# Substitutions in a nanobody designed against PilZ

The target was the pilus assembly protein PilZ from Gammaproteobacteria.

Target sequence: MVDNDRRVHSRTALSAKVKVVHEQFGEFVFSTRDISDGGVFIVLNDEPFAPQLGDKVTVQVQGLPVPAPTLDMVVVRQTNDGFGLQFDQNDE

Starting nanobody, numbered sequentially rather than by an antibody scheme: QVQLVESGGALVQPGGSLRLSCAASGFYLIFSWVRWYRQAPGKEREWVAGMLWLSGETSYEDSVKGRFTISRDDARNTVYLQMNSLKPEDTAVYYCNVERRRDYWGQGTQVTVSS

The predicted pose of the binder on its target:
């Protein structure tokens, strides 16, 4: 057991539906693969969505008992499997 | 301005209960692990409990399991620590913490358990 339980917080596999809006590509609903400190990884399937690193998006978790806030996020990673998003204000 | 603000600390008798709150402003907790730490005088700050806000997954330090419960308010950017069966050894300043690219800490709230 890790007595200082910080490692359970670095990356957690969690599938949630998120609505992602990009100024150029429009609106999509994706599933997350994992959540990490300050960000999420979004699974990309066949959607016509190919943002550049540094592109800004808004993200809203779907399916919660109350409407989730709309989050300002930035594309920081893109792979064949999907893309990573990070909170824009994490650089404060 | 990014801030965490703890509240709810008080003086209580042994066996009593207390509910602490941690409210975040300037950022959202939705993708974060939110943690509670405590620090007694002359001791190092120690981890108490944590919760992944979105999933509700929780973990607890052994000495508080069954007595403390961490929870969240779905409508507010807030996490709670419900402390039951309080003991004198729970006396400490309690801090909430979020780590993203850097650690964010609140100012702390004093809990004193004494007769």
């Amino acid at each position: 057991m890790v007595d200082n339980d910080r490692r359970v917080h670095s990356r957690t596999a969690l599938s949630a539906k998120v609505k992602v809006v990009h100024e150029q590509f429009g609106e999509f609903v994706f599933s997350t693969r994992d959540i990490s400190d300050g960000g999420v990884f979004i699974v990309l399937n066949d959607e016509p969505f190919a943002p550049q690193l540094g592109d800004k998006v808004t993200v809203q978790v779907q399916g919660l008992p109350v409407p989730a806030p709309t989050l300002d996020m930035v594309v920081v990673r893109q792979t064949n499997d999907g893309f990573g998003l990070q909170f824009d204000q994490n650089d404060e | 301005q990014v801030q965490l603000v703890e509240s709810g600390g008080a003086l209580v008798q042994p066996g009593g209960s207390l509910r602490l709150s941690c409210a975040a402003s300037g950022f959202y907790l939705i993708f974060s692990w939110v943690r509670w730490y405590r620090q007694a005088p002359g001791k190092e700050r120690e981890w108490v409990a944590g919760m992944l806000w979105l999933s509700g997954e929780t973990s607890y330090e052994d000495s508080v399991k069954g007595r403390f419960t961490i929870s969240r308010d779905d409508a507010r950017n807030t996490v709670y620590l419900q402390m039951n069966s309080l003991k004198p050894e729970d006396t400490a300043v309690y801090y909430c913490n979020v780590e993203r690219r850097r650690d964010y800490w609140g100012q702390g709230t004093q809990v004193t358990v004494s007769s």

Every structure and binding effect described here was predicted by computation, not measured.

## G26L/S55R/R100A

Predicted affinity was far lower for G26L/S55R/R100A than for the starting design, which remained the template. The backbone of binder G26 had hydrogen-bonded to target Q89, while S55 had rested on target L14 and R100 on target F87. The mutant could not be placed reliably, so the fate of these contacts was unknown.

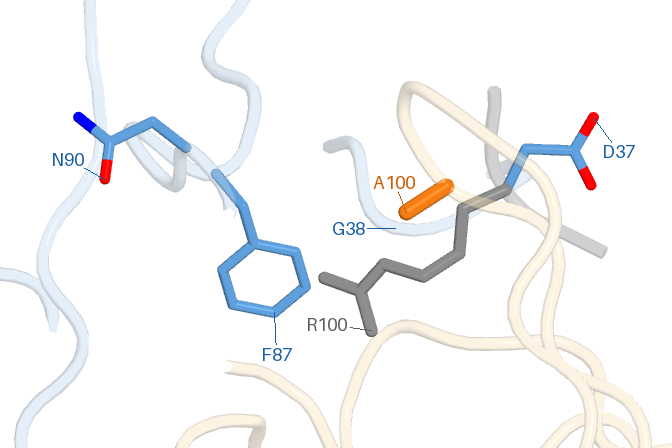
R100A near target D37, G38, F87 and N90, with the old side chain gray, the new one orange and target residues blue. Dashes in these pictures mark polar contacts in a single prediction; the discussion ignores those that don't recur across predictions.

## W33F/E99R

W33F/E99R was expected to hurt binding and was discarded. Binder W33 had packed against target V8 and H9 and hydrogen-bonded to T12. Phenylalanine, smaller and lacking the indole NH, kept only H9. E99R replaced a negative charge beside target D37 with a positive one, which looked favorable, but any benefit was apparently outweighed in this combination.

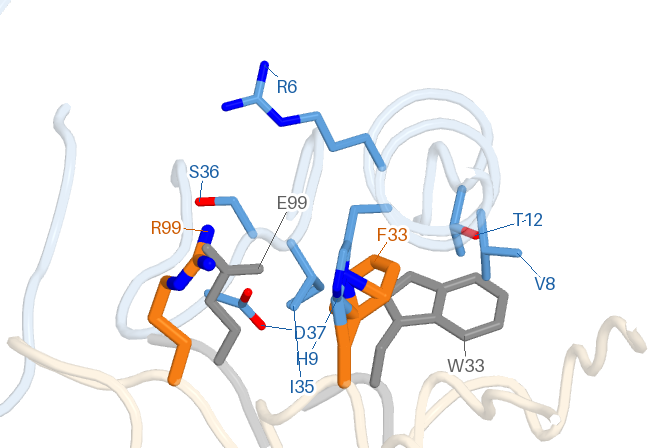
W33F and E99R with target V8, H9, T12 and D37.

## F27L/L54I/E99Q

F27L/L54I/E99Q also had lower predicted affinity than the template. Binder F27 had only grazed target Q89, and E99Q removed a like charge near target D37. L54 had nestled against target L14, V61 and L64, where a β-branched isoleucine might fit less well. Without a dependable model of the complex, that remained conjecture.

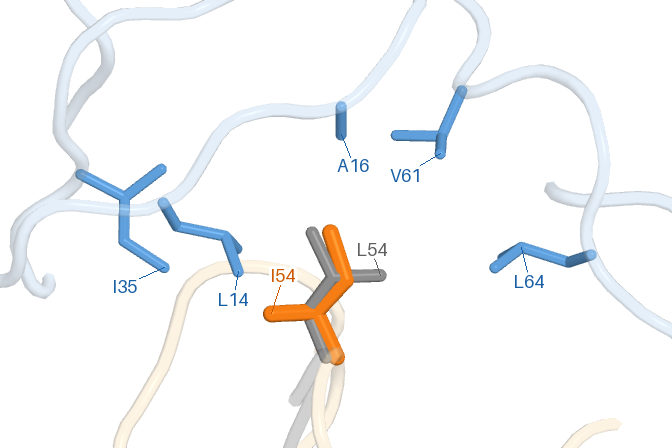
L54I with target L14, A16, I35, V61 and L64.

## F31L/G50T/E99R

Predicted affinity was higher with F31L/G50T/E99R, and this mutant became the template. In CDR1, L31 kept the phenylalanine's hydrophobic partners, target I35, V40, V61, L71 and F87, but not M73. T50 in CDR2 brushed target R7 and H9, and R99 in CDR3 lay against target D37.

The binder shifted, and its W33 exchanged the hydrogen bond to target T12 for packing against T12, I35 and S36. Relief of charge repulsion plausibly contributed, but E99R had also appeared in a losing mutant and could not take sole credit.

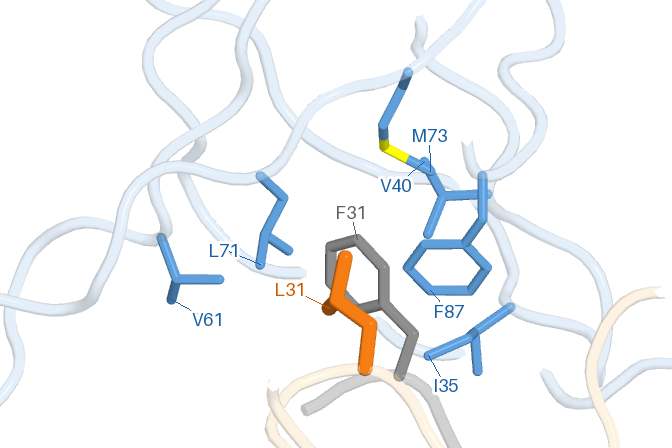
F31L among target I35, V40, V61, L71, M73 and F87.

## F27Y/W33L/R101P

Against the new template, F27Y/W33L/R101P lowered predicted affinity. Binder W33 had spanned target H9, T12 and I35 through D37, whereas leucine reached only S36. P101 touched target Q86 without the arginine's hydrogen bond, and position 27 made no lasting contact. These losses seemed to outweigh gains elsewhere, including a salt bridge from binder R99 to target D37.

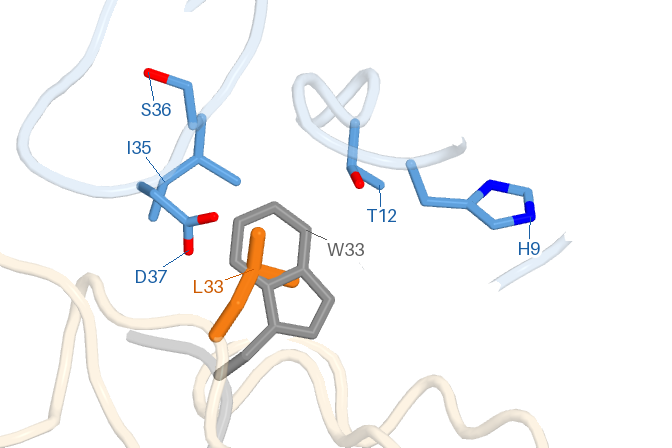
W33L with target H9, T12, I35, S36 and D37.

## R35Y/R100M/R101N

R35Y/R100M/R101N was expected to hurt binding severely. Binder R35 had formed a salt bridge with target D37 and a hydrogen bond to the backbone of target R7. R100 had leaned on target F87, and R101 had hydrogen-bonded to target Q86. No trustworthy pose emerged, although removing three long, positive side chains near an acidic stretch of surface was a plausible cause.

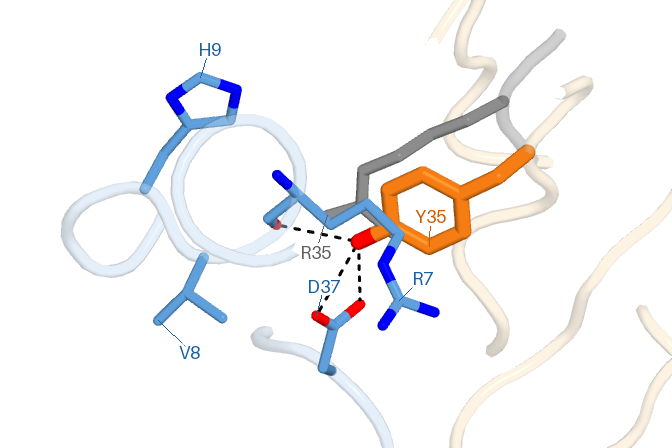
R35Y with target R7, V8, H9 and D37.

## R35P/R99L

With R35P/R99L, predicted affinity fell. Proline lost the salt bridge to target D37 and made no stable contact, while L99 met target H9 and D37 without offering a countercharge. Binder L31 and W33 also lost some packing. Leaving the aspartate without either arginine probably mattered, and proline may have strained the backbone.

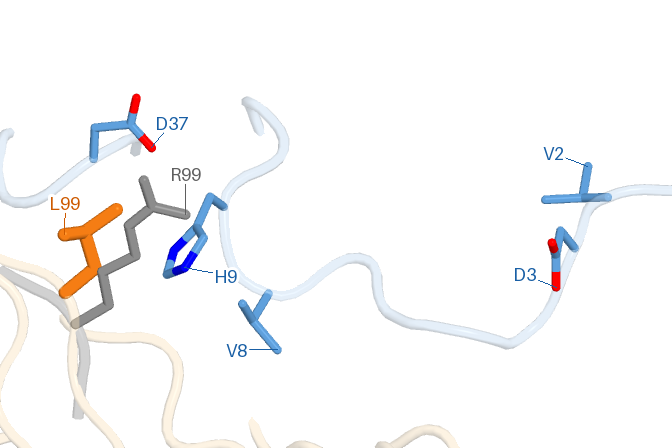
R99L with target V8, H9 and D37.

## S55N/Y104R

S55N/Y104R was expected to help binding, and both substitutions joined the template. Binder Y104 had only skimmed the target's acidic C-terminus, but arginine hydrogen-bonded to the backbone of D91 and E92 and packed against E92, as did binder R101. In CDR2, N55 made fuller contact with target L14 than serine had. Either substitution could have supplied the gain.

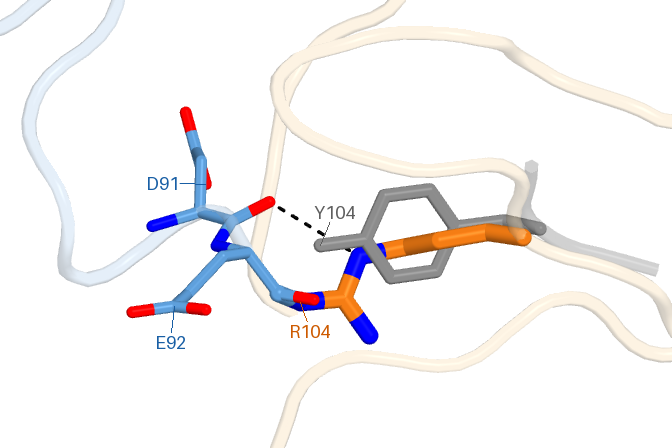
Y104R with target D91 and E92.

## R35N/R99H

Predicted affinity dropped sharply for R35N/R99H. The shorter N35 lost the salt bridge to target D37 and merely brushed R7 and H9. H99 lay against target V8 and D37, but histidine is mostly uncharged at neutral pH. Binder L31 also lost target V61. Again, the aspartate appeared to need positive partners.

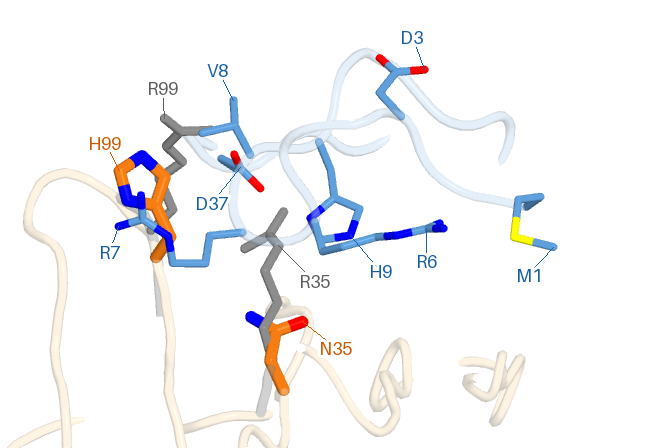
R35N and R99H with target R7, V8, H9 and D37.

## L52I/R101I

The L52I/R101I mutant had much lower predicted affinity. Binder R101 had hydrogen-bonded to target Q86 and the backbone of F87, which an isoleucine side chain cannot do. In CDR2, I52 gave up the leucine's contact with target I35 and scarcely reached T12. Binder W33 lost target I35 and S36, suggesting that the disturbance spread.

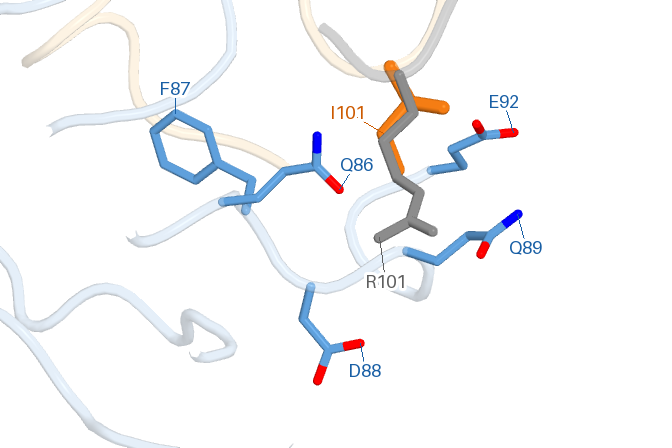
R101I with target Q86, F87, Q89 and E92.

## W33F/W53F

W33F/W53F raised predicted affinity and became the template. In a shifted pose, binder F33 kept target T12, I35, S36 and D37 while releasing H9, S10 and R11. Position 53 had no steady partner before or after. Binder R101 gained packing against target Q86, and N55 lost target L14.

These contacts did not readily explain the gain. Since W33F had earlier been part of a losing mutant, its effect may have depended on the surrounding sequence, or W53F may have acted indirectly.

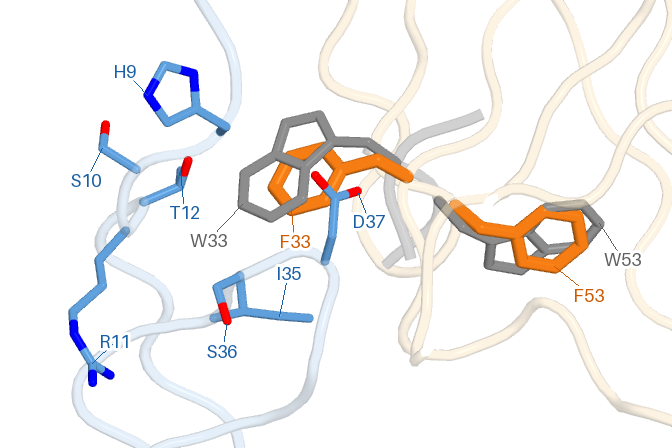
W33F and W53F, with target H9 through T12 and I35 through D37.

## F27Q/F33N/R100S

A large loss of affinity was predicted for F27Q/F33N/R100S. Binder F27 had made no regular contact, but F33 had covered target T12 and I35 through D37, and R100 had lain against target F87. Small polar residues probably could not replace that packing, though the mutant's placement was too uncertain to tell.

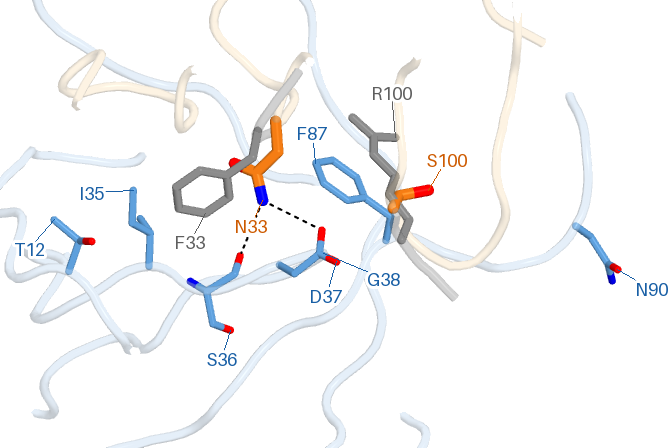
F33N and R100S with target T12, I35, S36, D37 and F87.

## L54W/R99Q

L54W/R99Q was expected to hurt binding greatly. Tryptophan may have been too bulky where binder L54 had met target L14 and V61, and glutamine removed a positive charge beside target D37. No reliable complex was available to check either idea.

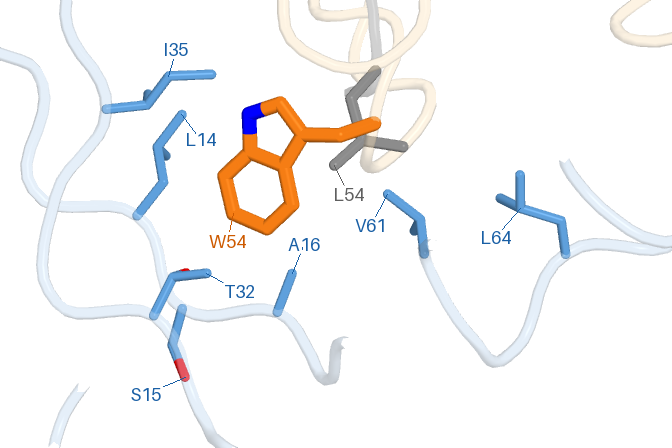
L54W with target L14, A16, I35, V61 and L64.

## F33M/L52M/R104Q

For F33M/L52M/R104Q, predicted affinity was far below the template's. The binder moved, and M33 settled on target H9, S10 and R11, away from the patch the ring had covered. M52 retained target I35, while Q104 lost the arginine's faint contact with target N90. Binder L31 and W47 left target I35 and D5, respectively, hinting that the ring had helped seat the binder.

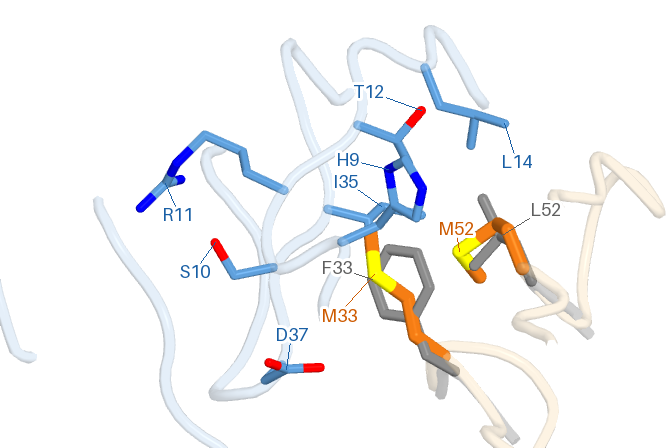
F33M and L52M with target H9 through T12, I35 and D37.

## R99V/R100M

R99V/R100M lowered predicted affinity steeply. Local contacts survived: V99 touched target D37 and made a backbone hydrogen bond with G38, and M100 packed against target F87 and Q89. However, two positive charges were gone and the pose changed, taking binder I30 off target V61 and P69, and L31 off target I35. The cost may thus have fallen partly on CDR1.

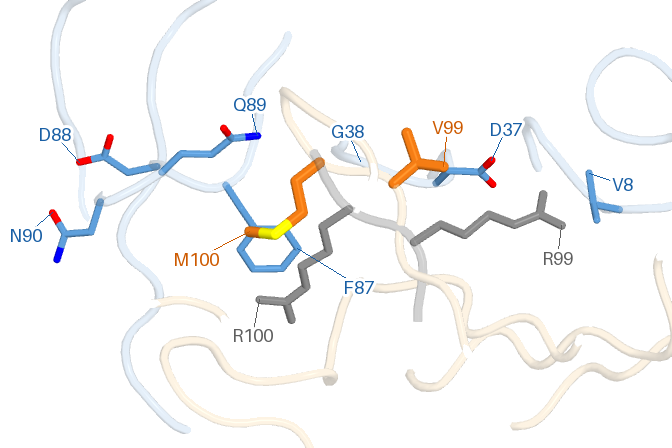
R99V and R100M with target D37, G38, F87 and Q89.

## I30E/L31M

Weaker binding was predicted for I30E/L31M. Binder E30 kept target P69 and L71 but lost V61, while M31 stayed in the hydrophobic patch, trading target F87 for V40. A carboxylate against nonpolar side chains was the likelier liability, although neither substitution was tested alone.

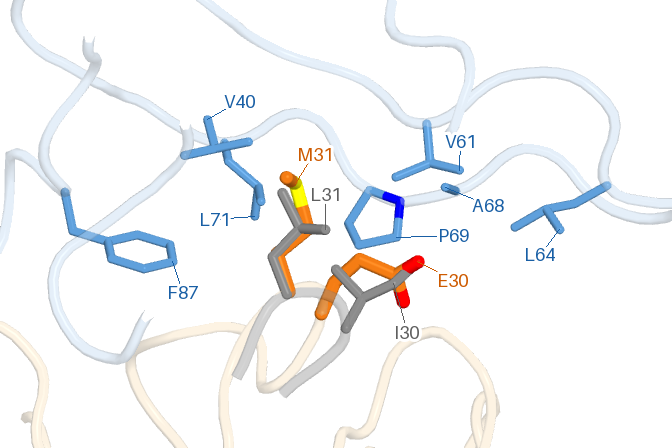
I30E and L31M with target V40, V61, P69, L71 and F87.

## L31D/R100H

L31D/R100H was expected to hurt binding badly. Binder L31 had sat among target I35, V61, L71 and F87, where burying an aspartate would probably carry a heavy desolvation cost. Histidine also shortened the side chain that had reached target F87. The mutant's position on the target remained unresolved.

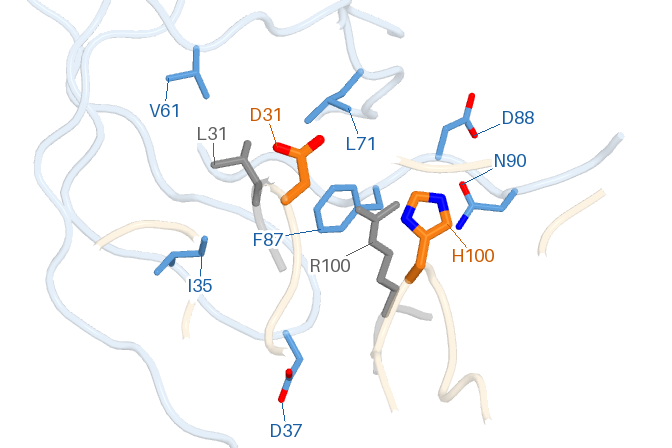
L31D and R100H, laid onto the template's pose, with target I35, V61, L71 and F87.

## F27R/Y28F/L52G

Predicted affinity was far lower with F27R/Y28F/L52G. Binder R27 reached target E92, but F28 kept only target P69, losing L71, and G52 had no side chain to meet target I35. As the binder shifted, its I30 and L31 also lost hydrophobic contacts. New contacts with target R7 and S10 apparently did not compensate.

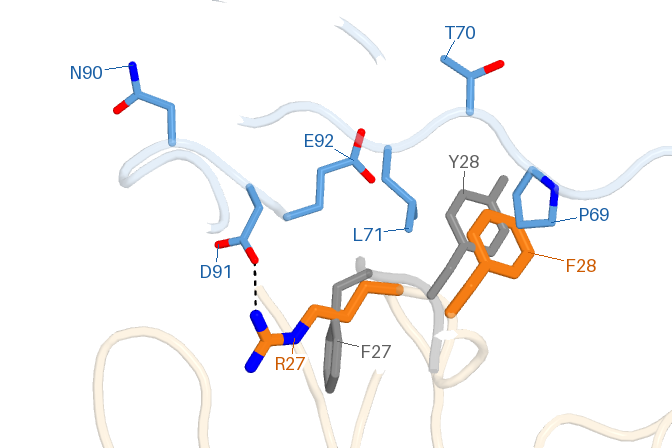
F27R and Y28F with target P69, L71 and E92.

## The resulting design

The best design was the template established by W33F/W53F. It carried F31L/W33F/G50T/W53F/S55N/E99R/Y104R, had far higher predicted affinity than the start, and formed a confidently modelled interface.

Final sequence: QVQLVESGGALVQPGGSLRLSCAASGFYLILSFVRWYRQAPGKEREWVATMLFLNGETSYEDSVKGRFTISRDDARNTVYLQMNSLKPEDTAVYYCNVRRRRDRWGQGTQVTVSS

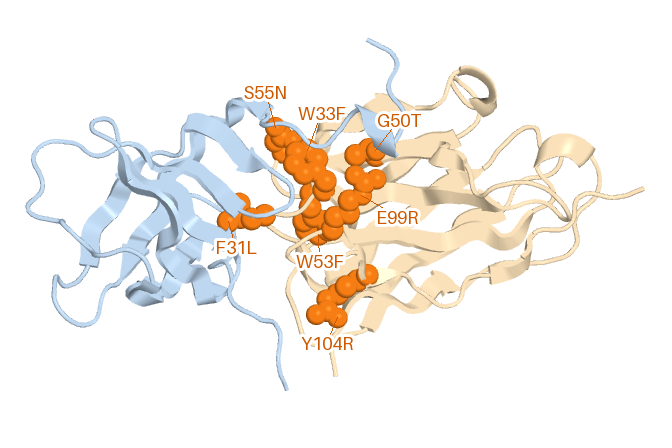
The whole final complex, with the target pale blue, the binder pale orange and side chains that differ from the start as orange spheres.

## What PilZ wanted from a binder

Because substitutions always came in groups, each positional preference was an inference. The predictions favored nonpolar packing from binder Y28, I30 and L31 against the target patch of I35, V61, P69, L71 and F87. Leucines at binder positions 52 and 54 extended that packing across target I35, L14 and V61. An aromatic ring at binder position 33 suited target T12 and I35 through D37, while framework W47 rested on target N4 and D5.

The predictions also favored binder arginines: R35 and R99 beside target D37, R100 against target F87, and R101 near target Q86 and Q89. R104 arrived in an improved mutant but made little contact in the final pose.

They disfavored acidic residues at binder positions 30 and 31, nonaromatic residues at 33, changes in the size or branching of L52 and L54, and loss of the arginines at 35, 99, 100 and 101, even when new contacts appeared elsewhere.